The starting design is a 63-residue minibinder with three helices, set against a UspA domain-containing protein from Halobacteria.

Target sequence: MSNLLDTVLLPVASEDDARSSARALAEQDYGTVTVVHIIEKADGAPDKASVEQREQAAEEMFEAARAELGDIETDVVYGADVAEAIFDAATDRDASAIVVTPRGGNRFIRLITGDVALRLVTETEHPVVVLPDRTDETADTETDE

Starting binder: SEMSPAEYSVYYLFKAMREEGYITEEEMDRLFREFRRAYRAGDKEGAVRVLERAIRLVEERAR

Predicted complex (target, then binder):
């Protein structure tokens, strides 16, 4: 394959998203992967129980991804802006690409809102590789032609 | 072969739209050509508008 997927950052937002994203990436020839979940932070300090619940949910996402990918790195990142946090994590890890797997047309719309669309056009270091979402509905996934 | 990160990102986005059946190959080729023309001319707002147009096609066809 290409060196484009040598050091992948894989953001995930839910257990279903993690499973689907991991299945899509597993079809590719990638080097290493860090699965990351962004927790949006508020102005004030969150209560301890809320933080623990969100971190437990992140661990469930990571286990779903690990079931599909095997050996992975994981990270929970707190940020005020999810897209910015993703790109910052990519910079911090010197990722070769950010891989995302939209699920259905609604996910394409949410992926490419105004701020994200501008960011894609202006990003100079980290391509965003969008993979089609076919993994949740079949055991056989089809790759790029 | 001299695609920038932005060009790679948009290429893979349009390719995924094609592979999920929301746009045809002809539409993908046209959209990407229009994006590259705007992007290479330094017209970043025009390039974003091409992205937004592609998303609207997906939105209309996903309903």
């Amino acid at each position: 394959m290409s060196n484009l997927l040598d050091t992948v950052l894989l953001p995930v937002a839910s257990e279903d998203d993690a499973r689907s994203s991991a299945r899509a990436l597993a079809e590719q020839d990638y080097g290493t992967v860090t699965v990351v979940h962004i927790i949006e932070k508020a102005d004030g300090a969150p209560d301890k129980a809320s933080v623990e619940q969100r971190e437990q949910a992140a661990e469930e996402m990571f286990e779903a991804a690990r079931a599909e990918l095997g050996d992975i790195e994981t990270d929970v990142v707190y940020g005020a802006d999810v897209a910015e946090a993703i790109f910052d994590a990519a910079t911090d890890r010197d990722a070769s690409a950010i891989v995302v797997t939209p699920r259905g047309g609604n996910r394409f719309i949410r992926l490419i809102t105004g701020d994200v669309a501008l960011r894609l056009v202006t990003e100079t270091e980290h391509p965003v590789v969008v993979l089609p979402d076919r993994t949740d509905e079949t055991a056989d996934t089809e790759t790029d032609e | 072969s001299e695609m920038s990160p932005a060009e790679y990102s948009v290429y893979y986005l349009f390719k995924a739209m094609r592979e999920e059946g929301y746009i045809t190959e002809e539409e993908m080729d046209r959209l990407f050509r229009e994006f590259r023309r705007a992007y290479r001319a330094g017209d970043k707002e025009g390039a974003v508008r091409v992205l937004e147009r592609a998303i609207r096609l997906v939105e209309e066809r996903a309903r």

Helix 1 runs along the target's V128 to V130 strand, where binder S9 hydrogen-bonds to the backbone. Helix 2 touches target V121, and helix 3 covers a helical surface that includes target F108, I109, I112 and L118. All structures and effects on binding here are computed, and none is measured. Each step alters the parent, meaning the best binder so far.

## Step 1

Problem: What follows from E to Y at position 20 with V to L at position 48?

Solution: Predicted binding is greatly improved, and both replacements carry forward. In helix 1, Y20 keeps the glutamate's contacts with target F108, P132 and D133, adds a hydrogen bond to the P102 backbone, and reaches G104, G105 and R134. Glycines expose their backbone, which may suit a flat ring with a hydroxyl tip. In helix 3, L48 keeps target L118 but leaves V121. This step cannot separate the two effects.

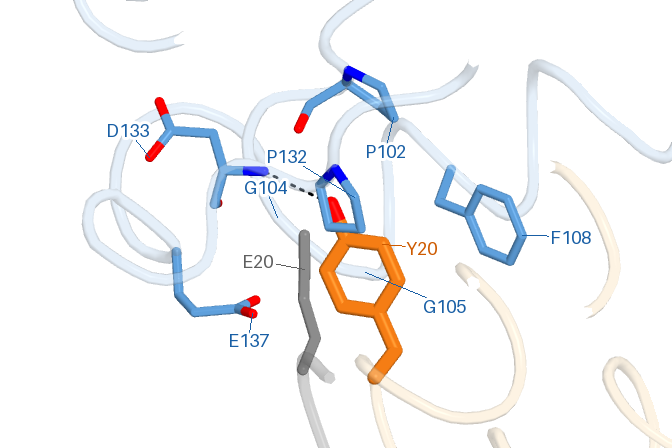
E to Y at position 20, with the old side chain gray, the new one orange, and target residues including P102, F108 and D133 blue. Throughout, dashed lines are the polar contacts of just the one model drawn; the text counts only contacts that most of the models share.

## Step 2

Problem: How does E to L at position 59, in helix 3, fare?

Solution: Computed binding goes up, and L59 joins the parent. The glutamate rests against target T113, whereas leucine also meets I109 and I112. A nonpolar side chain probably suits these isoleucines better than a charged one, although binder L13 loses touch with target I112.

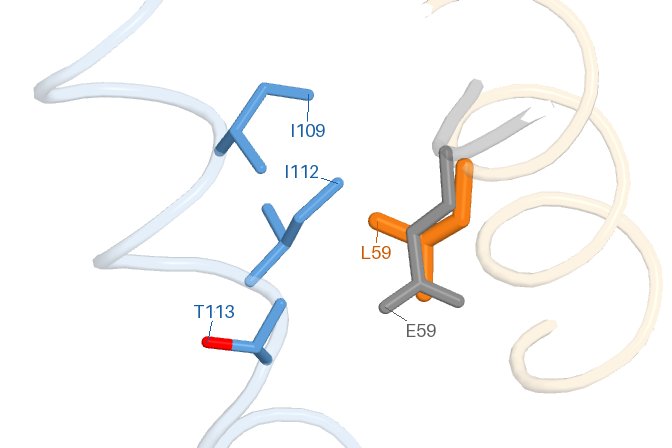
E to L at position 59, beside target I109, I112 and T113.

## Step 3

Problem: What happens with A to D at position 16 and A to S at position 62?

Solution: Predicted binding is sharply reduced, so the parent stays. Binder A16 nestles against target F108, V130 and P132, and binder A62 against target I109. The variant cannot be placed reliably, leaving its contacts unknown. Burying a charge at position 16 is a plausible cause, but the serine may contribute.

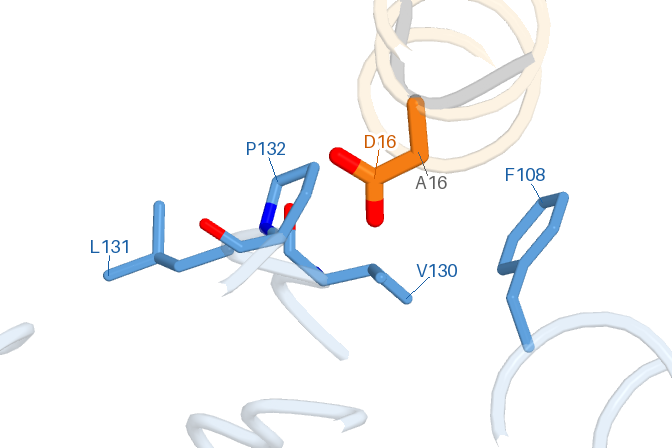
A to D at position 16, overlaid on the parent's pose near target F108, V130 and P132.

## Step 4

Problem: What does A to L at position 6, early in helix 1, do?

Solution: The calculation strongly disfavors it. Alanine sits against target V121, while leucine only grazes L120. Binder S9, E19 and L48 also lose contacts, suggesting that the larger side chain disturbs how the binder sits.

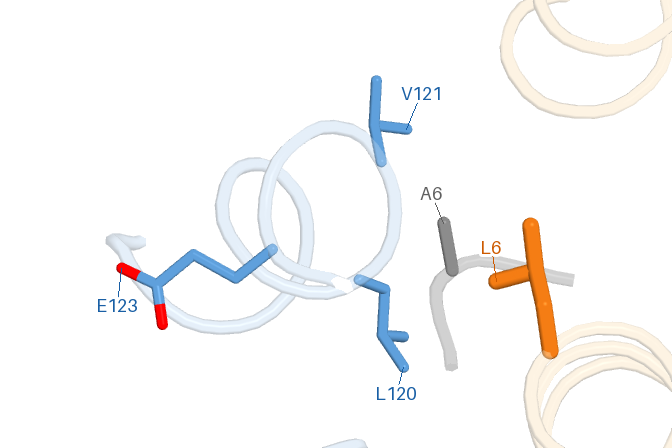
A to L at position 6, near target L120, V121 and E123.

## Step 5

Problem: Does Y to F at position 12, in helix 1, matter?

Solution: Predicted binding is essentially unchanged, and the parent keeps Y12. Either ring lies against target L4 and V129, so the hydroxyl appears dispensable. A backbone hydrogen bond between binder E19 and target R134 disappears without evident cost.

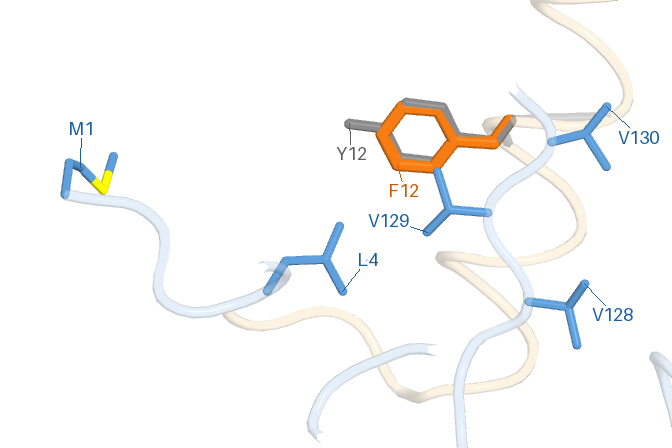
Y to F at position 12, with target L4 and V128 to V130.

## Step 6

Problem: What is the effect of A to V at position 16?

Solution: Computed binding goes down. Valine keeps target F108 and V130 but trades P132 for L131, and the contacts of nearby binder Y20 and Y22 shift. Both side chains are nonpolar, so the likely difficulty is fitting a branched one into this part of helix 1.

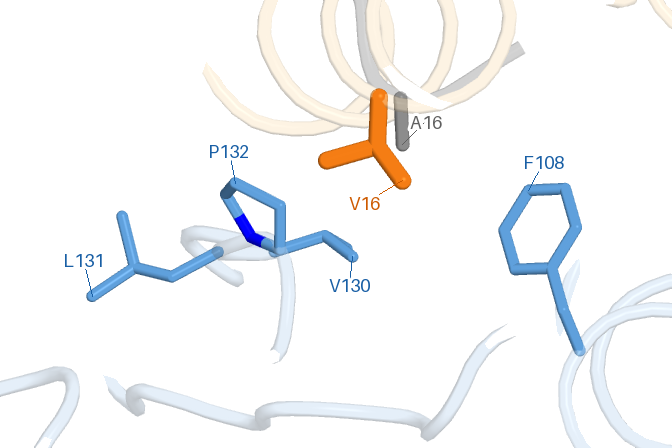
A to V at position 16, among target F108, V130, L131 and P132.

## Step 7

Problem: How does the design respond to Y to F at position 39, in helix 2?

Solution: It performs about like the parent in silico, and Y39 stays. Both rings merely brush target V121, so the hydroxyl seems to do little at the interface.

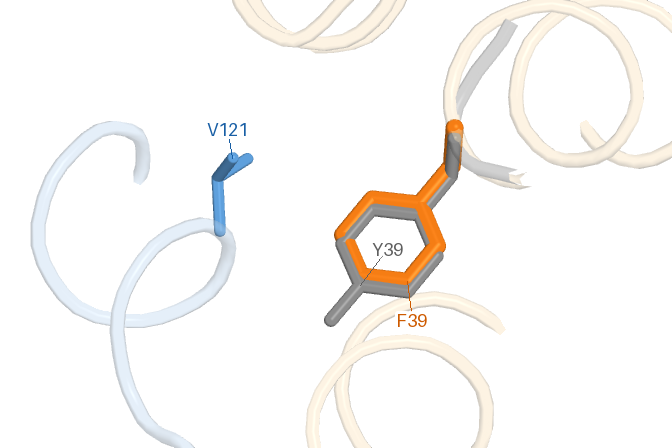
Y to F at position 39, near target V121.

## Step 8

Problem: What comes of M to L at position 17 plus L to A at position 48?

Solution: The pair underperforms in silico by a wide margin. Binder position 17 still meets target F108, but A48 only skims target A117 and L118, where leucine makes real contact. Binder Y22 also loses target F108. Reduced nonpolar coverage under helix 3 could explain the drop, though neither replacement is tested alone.

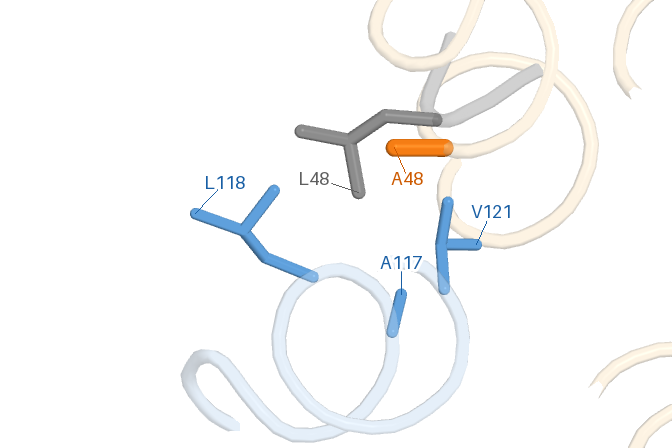
L to A at position 48, facing target A117, L118 and V121.

## Step 9

Problem: How does I to F at position 55, in helix 3, compare with the parent?

Solution: Computed binding holds roughly level, and I55 remains. The ring keeps target I112 and adds V116 and A117, while binder L48 loses target L118. The gains and the loss may offset each other.

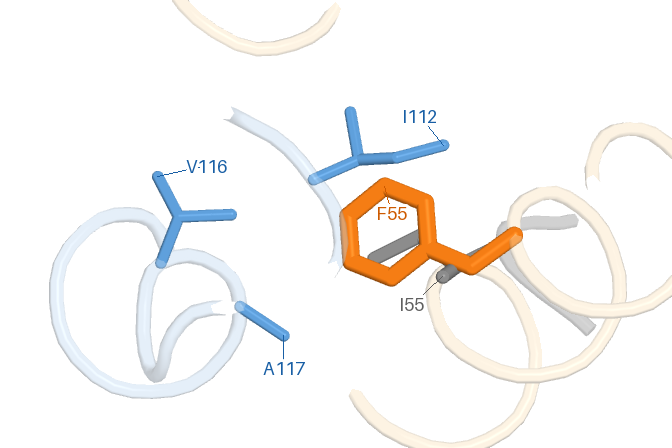
I to F at position 55, beside target I112, V116 and A117.

## Step 10

Problem: What results from L to Y at position 51 with E to N at position 52?

Solution: Predicted binding is reduced. Binder L51 rests on target A117, whereas tyrosine hydrogen-bonds to that residue's backbone and leans on target V121. Binder position 52 loses its faint contact, and binder L48 and L59 give up nonpolar contacts. The new hydrogen bond may not repay looser packing along helix 3, but the two effects are not separated.

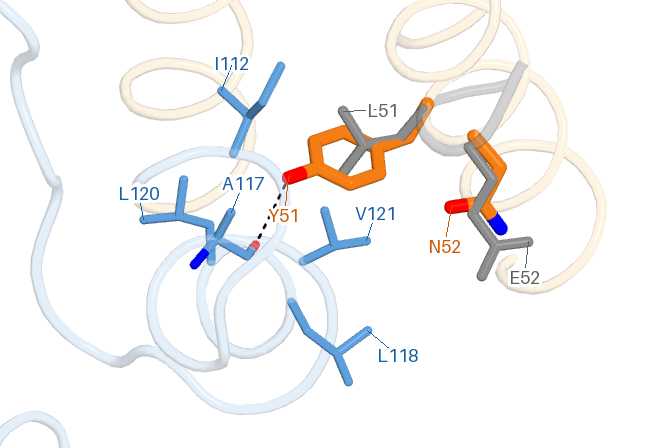
L to Y at position 51 and E to N at position 52, near target A117, L118 and V121.

## Step 11

Problem: How does A to L at position 6 fare alongside E to S at position 52?

Solution: The calculation disfavors the pair. Binder L6 again exchanges target V121 for a glancing touch on L120, and binder S52 finds no stable partner. Binder L48 and L51 both lose target A117. This agrees with step 4, where the leucine alone is enough to lower predicted binding.

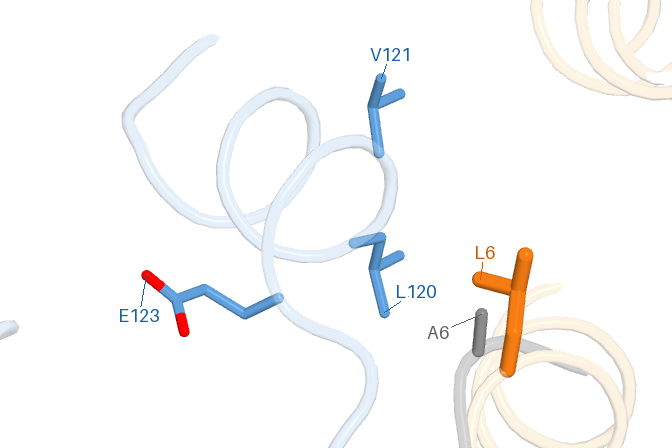
A to L at position 6, with target L120, V121 and E123.

## Step 12

Problem: What does F to V at position 35, in helix 2, bring?

Solution: Computed binding goes down. Phenylalanine reaches target V121, but the shorter valine makes no lasting target contact. Binder L48 and L51 also lose target A117, so the ring may help support helix 3.

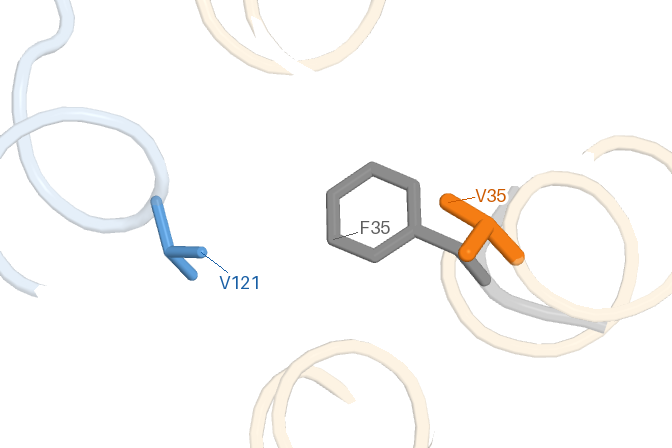
F to V at position 35, near target V121.

## Step 13

Problem: What happens with Y to E at position 20, which restores the starting residue?

Solution: Predicted binding is greatly reduced. Glutamate retains only target F108, losing the tyrosine's hydrogen bonds to the target backbone and its packing against G104, G105 and P132. Because binder L48 stays in place, this step isolates Y20 as a major contributor in the parent.

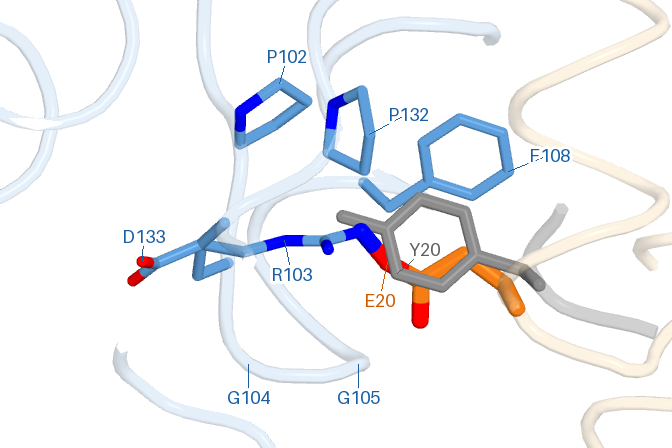
Y to E at position 20, among target P102, G104, G105, F108 and P132.

## Step 14

Problem: What is the outcome of Y to F at position 22 with E to L at position 52?

Solution: The calculation has no clear preference, and neither is kept. In the binder's loop, F22 covers target F108 and I109 as tyrosine does, suggesting that the ring does the work. Binder L52 makes firmer contact with target A117, while binder L59 loses target I112.

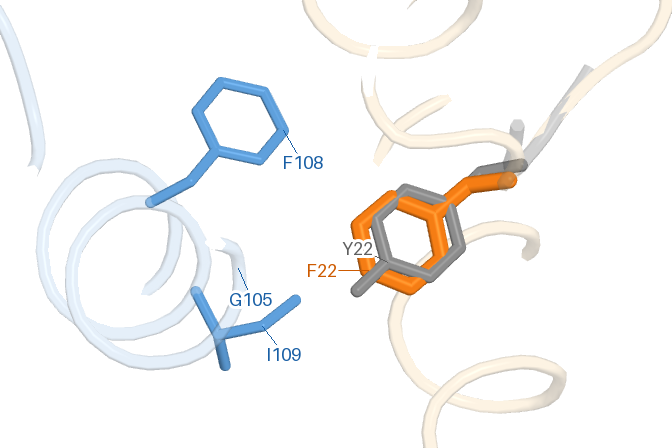
Y to F at position 22, beside target G105, F108 and I109.

## Step 15

Problem: How does P to E at position 5, near the start of helix 1, turn out?

Solution: Computed binding goes down steeply. Proline lies along the target loop from T124 to P127, whereas glutamate meets target L4 instead. Binder Y8 and S9 lose packing too. The longer side chain may not fit, and repulsion from target E125 could add to the cost.

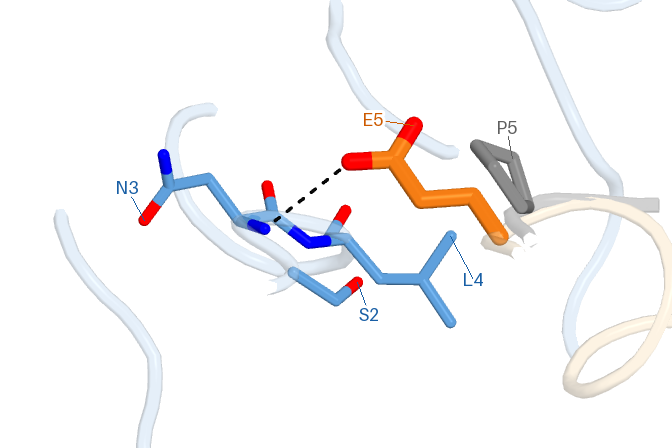
P to E at position 5, with the old binder overlaid on the new pose near target S2, N3 and L4.

## Step 16

Problem: What follows from A to Y at position 16 together with Y to F at position 22?

Solution: The variant underperforms in silico. Binder Y16 adds target P102 and L131 to the alanine's contacts, but binder Y20 loses its hydrogen bond to P102, and binder F22 leaves target I109. Since F22 is tolerated in step 14, crowding at position 16 is the likelier cause.

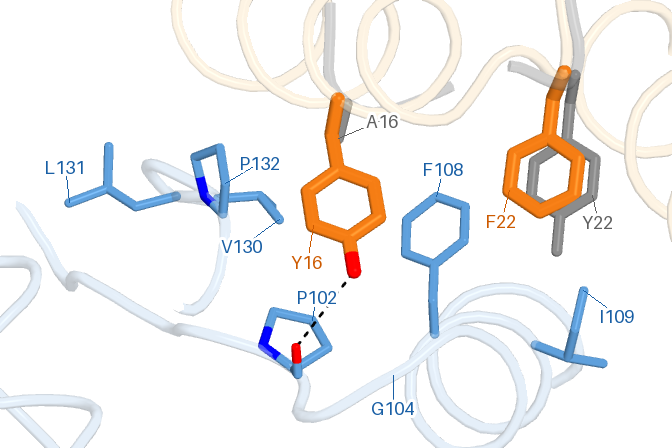
A to Y at position 16 and Y to F at position 22, with target P102, F108, I109 and V130 to P132.

## Step 17

Problem: What does S to T at position 9, in helix 1, do?

Solution: Predicted binding is improved, and T9 enters the parent. Threonine preserves the hydrogen bond to the target's V128 backbone and the packing against L120 and V128. It also reaches target V121, as binder V10 now does. The added methyl group plausibly fills nonpolar space while the hydroxyl keeps its partner.

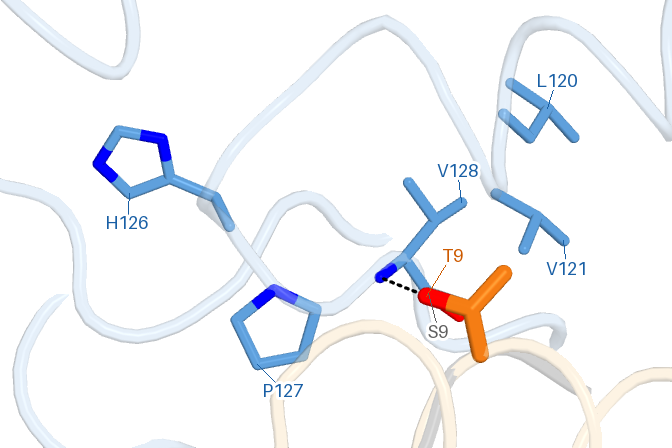
S to T at position 9, beside target L120, V121 and V128.

## Step 18

Problem: How does P to L at position 5 fare?

Solution: It is heavily disfavored by the calculation. Leucine leaves target E125, H126 and P127 for L4, the binder shifts, and its T9 loses the hydrogen bond to target V128. An uncharged residue thus behaves much like glutamate, pointing to size or shape more than charge.

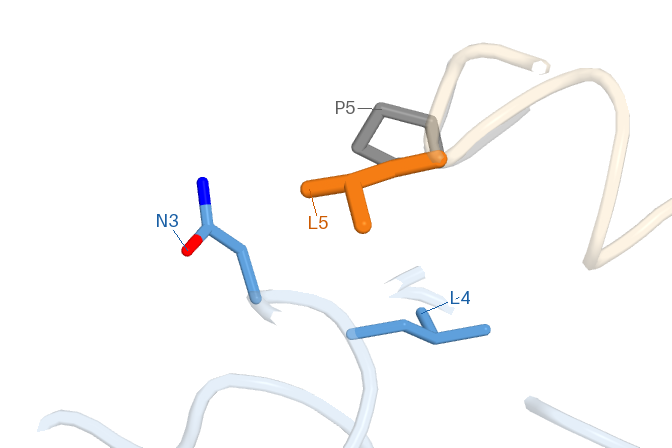
P to L at position 5, with the old binder overlaid on the new pose near target N3 and L4.

## Step 19

Problem: What is the effect of P to A at position 5?

Solution: Predicted binding is about unchanged, and P5 stays. Alanine loses target E125 but remains against H126 and P127. Taken with glutamate and leucine, this suggests that the site needs a compact residue, which need not be proline.

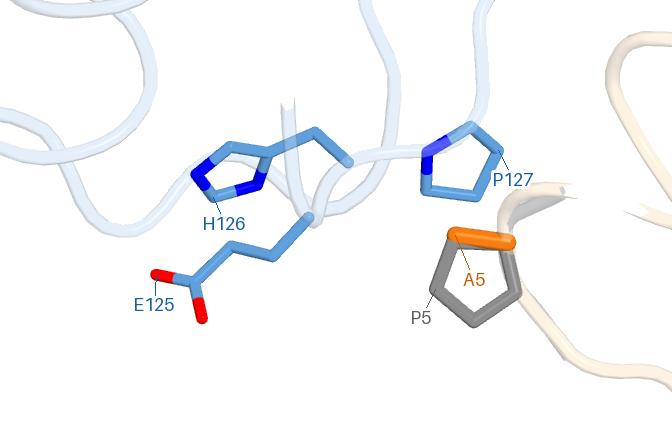
P to A at position 5, against target E125, H126 and P127.

## The resulting design

The best design comes from step 17 and far outperforms the start in silico, with a confidently modelled interface. It carries S to T at position 9, E to Y at position 20, V to L at position 48 and E to L at position 59.

Final binder: SEMSPAEYTVYYLFKAMREYGYITEEEMDRLFREFRRAYRAGDKEGALRVLERAIRLVLERAR

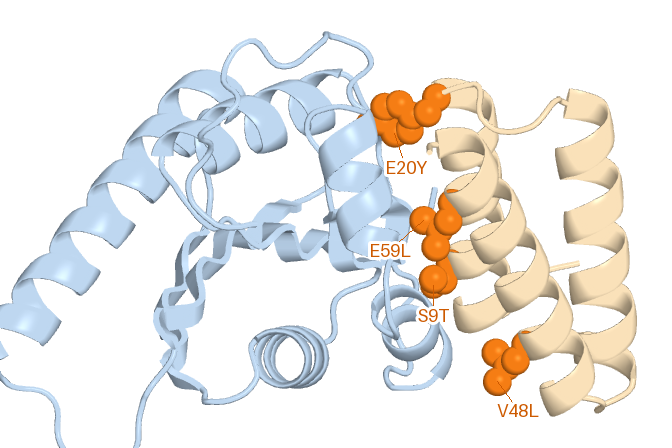
The whole final complex, with the target pale blue, the binder pale orange, and side chains that differ from the start as orange spheres.

## What the predictions favor

The predictions favor a helix 1 that lies close along the target's strand and neighboring loops. Tyrosine at binder position 20 combines packing around target F108 with hydrogen bonds to the backbone, and threonine at position 9 does likewise at target V128. Compact residues suit the apparently tight sites: proline or alanine at position 5, and alanine at positions 6 and 16.

Against the target's helical surface, the calculation favors nonpolar side chains, with leucine over glutamate at binder position 59 and phenylalanine over valine at position 35. Leucines at positions 48 and 51 look worth keeping, though that evidence comes from paired replacements. Either tyrosine or phenylalanine serves at positions 12, 22 and 39, and position 55 accepts isoleucine or phenylalanine.

The changes to avoid, by these predictions, are extra bulk at binder positions 5, 6 and 16, acidic side chains facing target F108 or I109, and new contacts that come at the expense of Y20's hydrogen bonding or the packing of helix 3.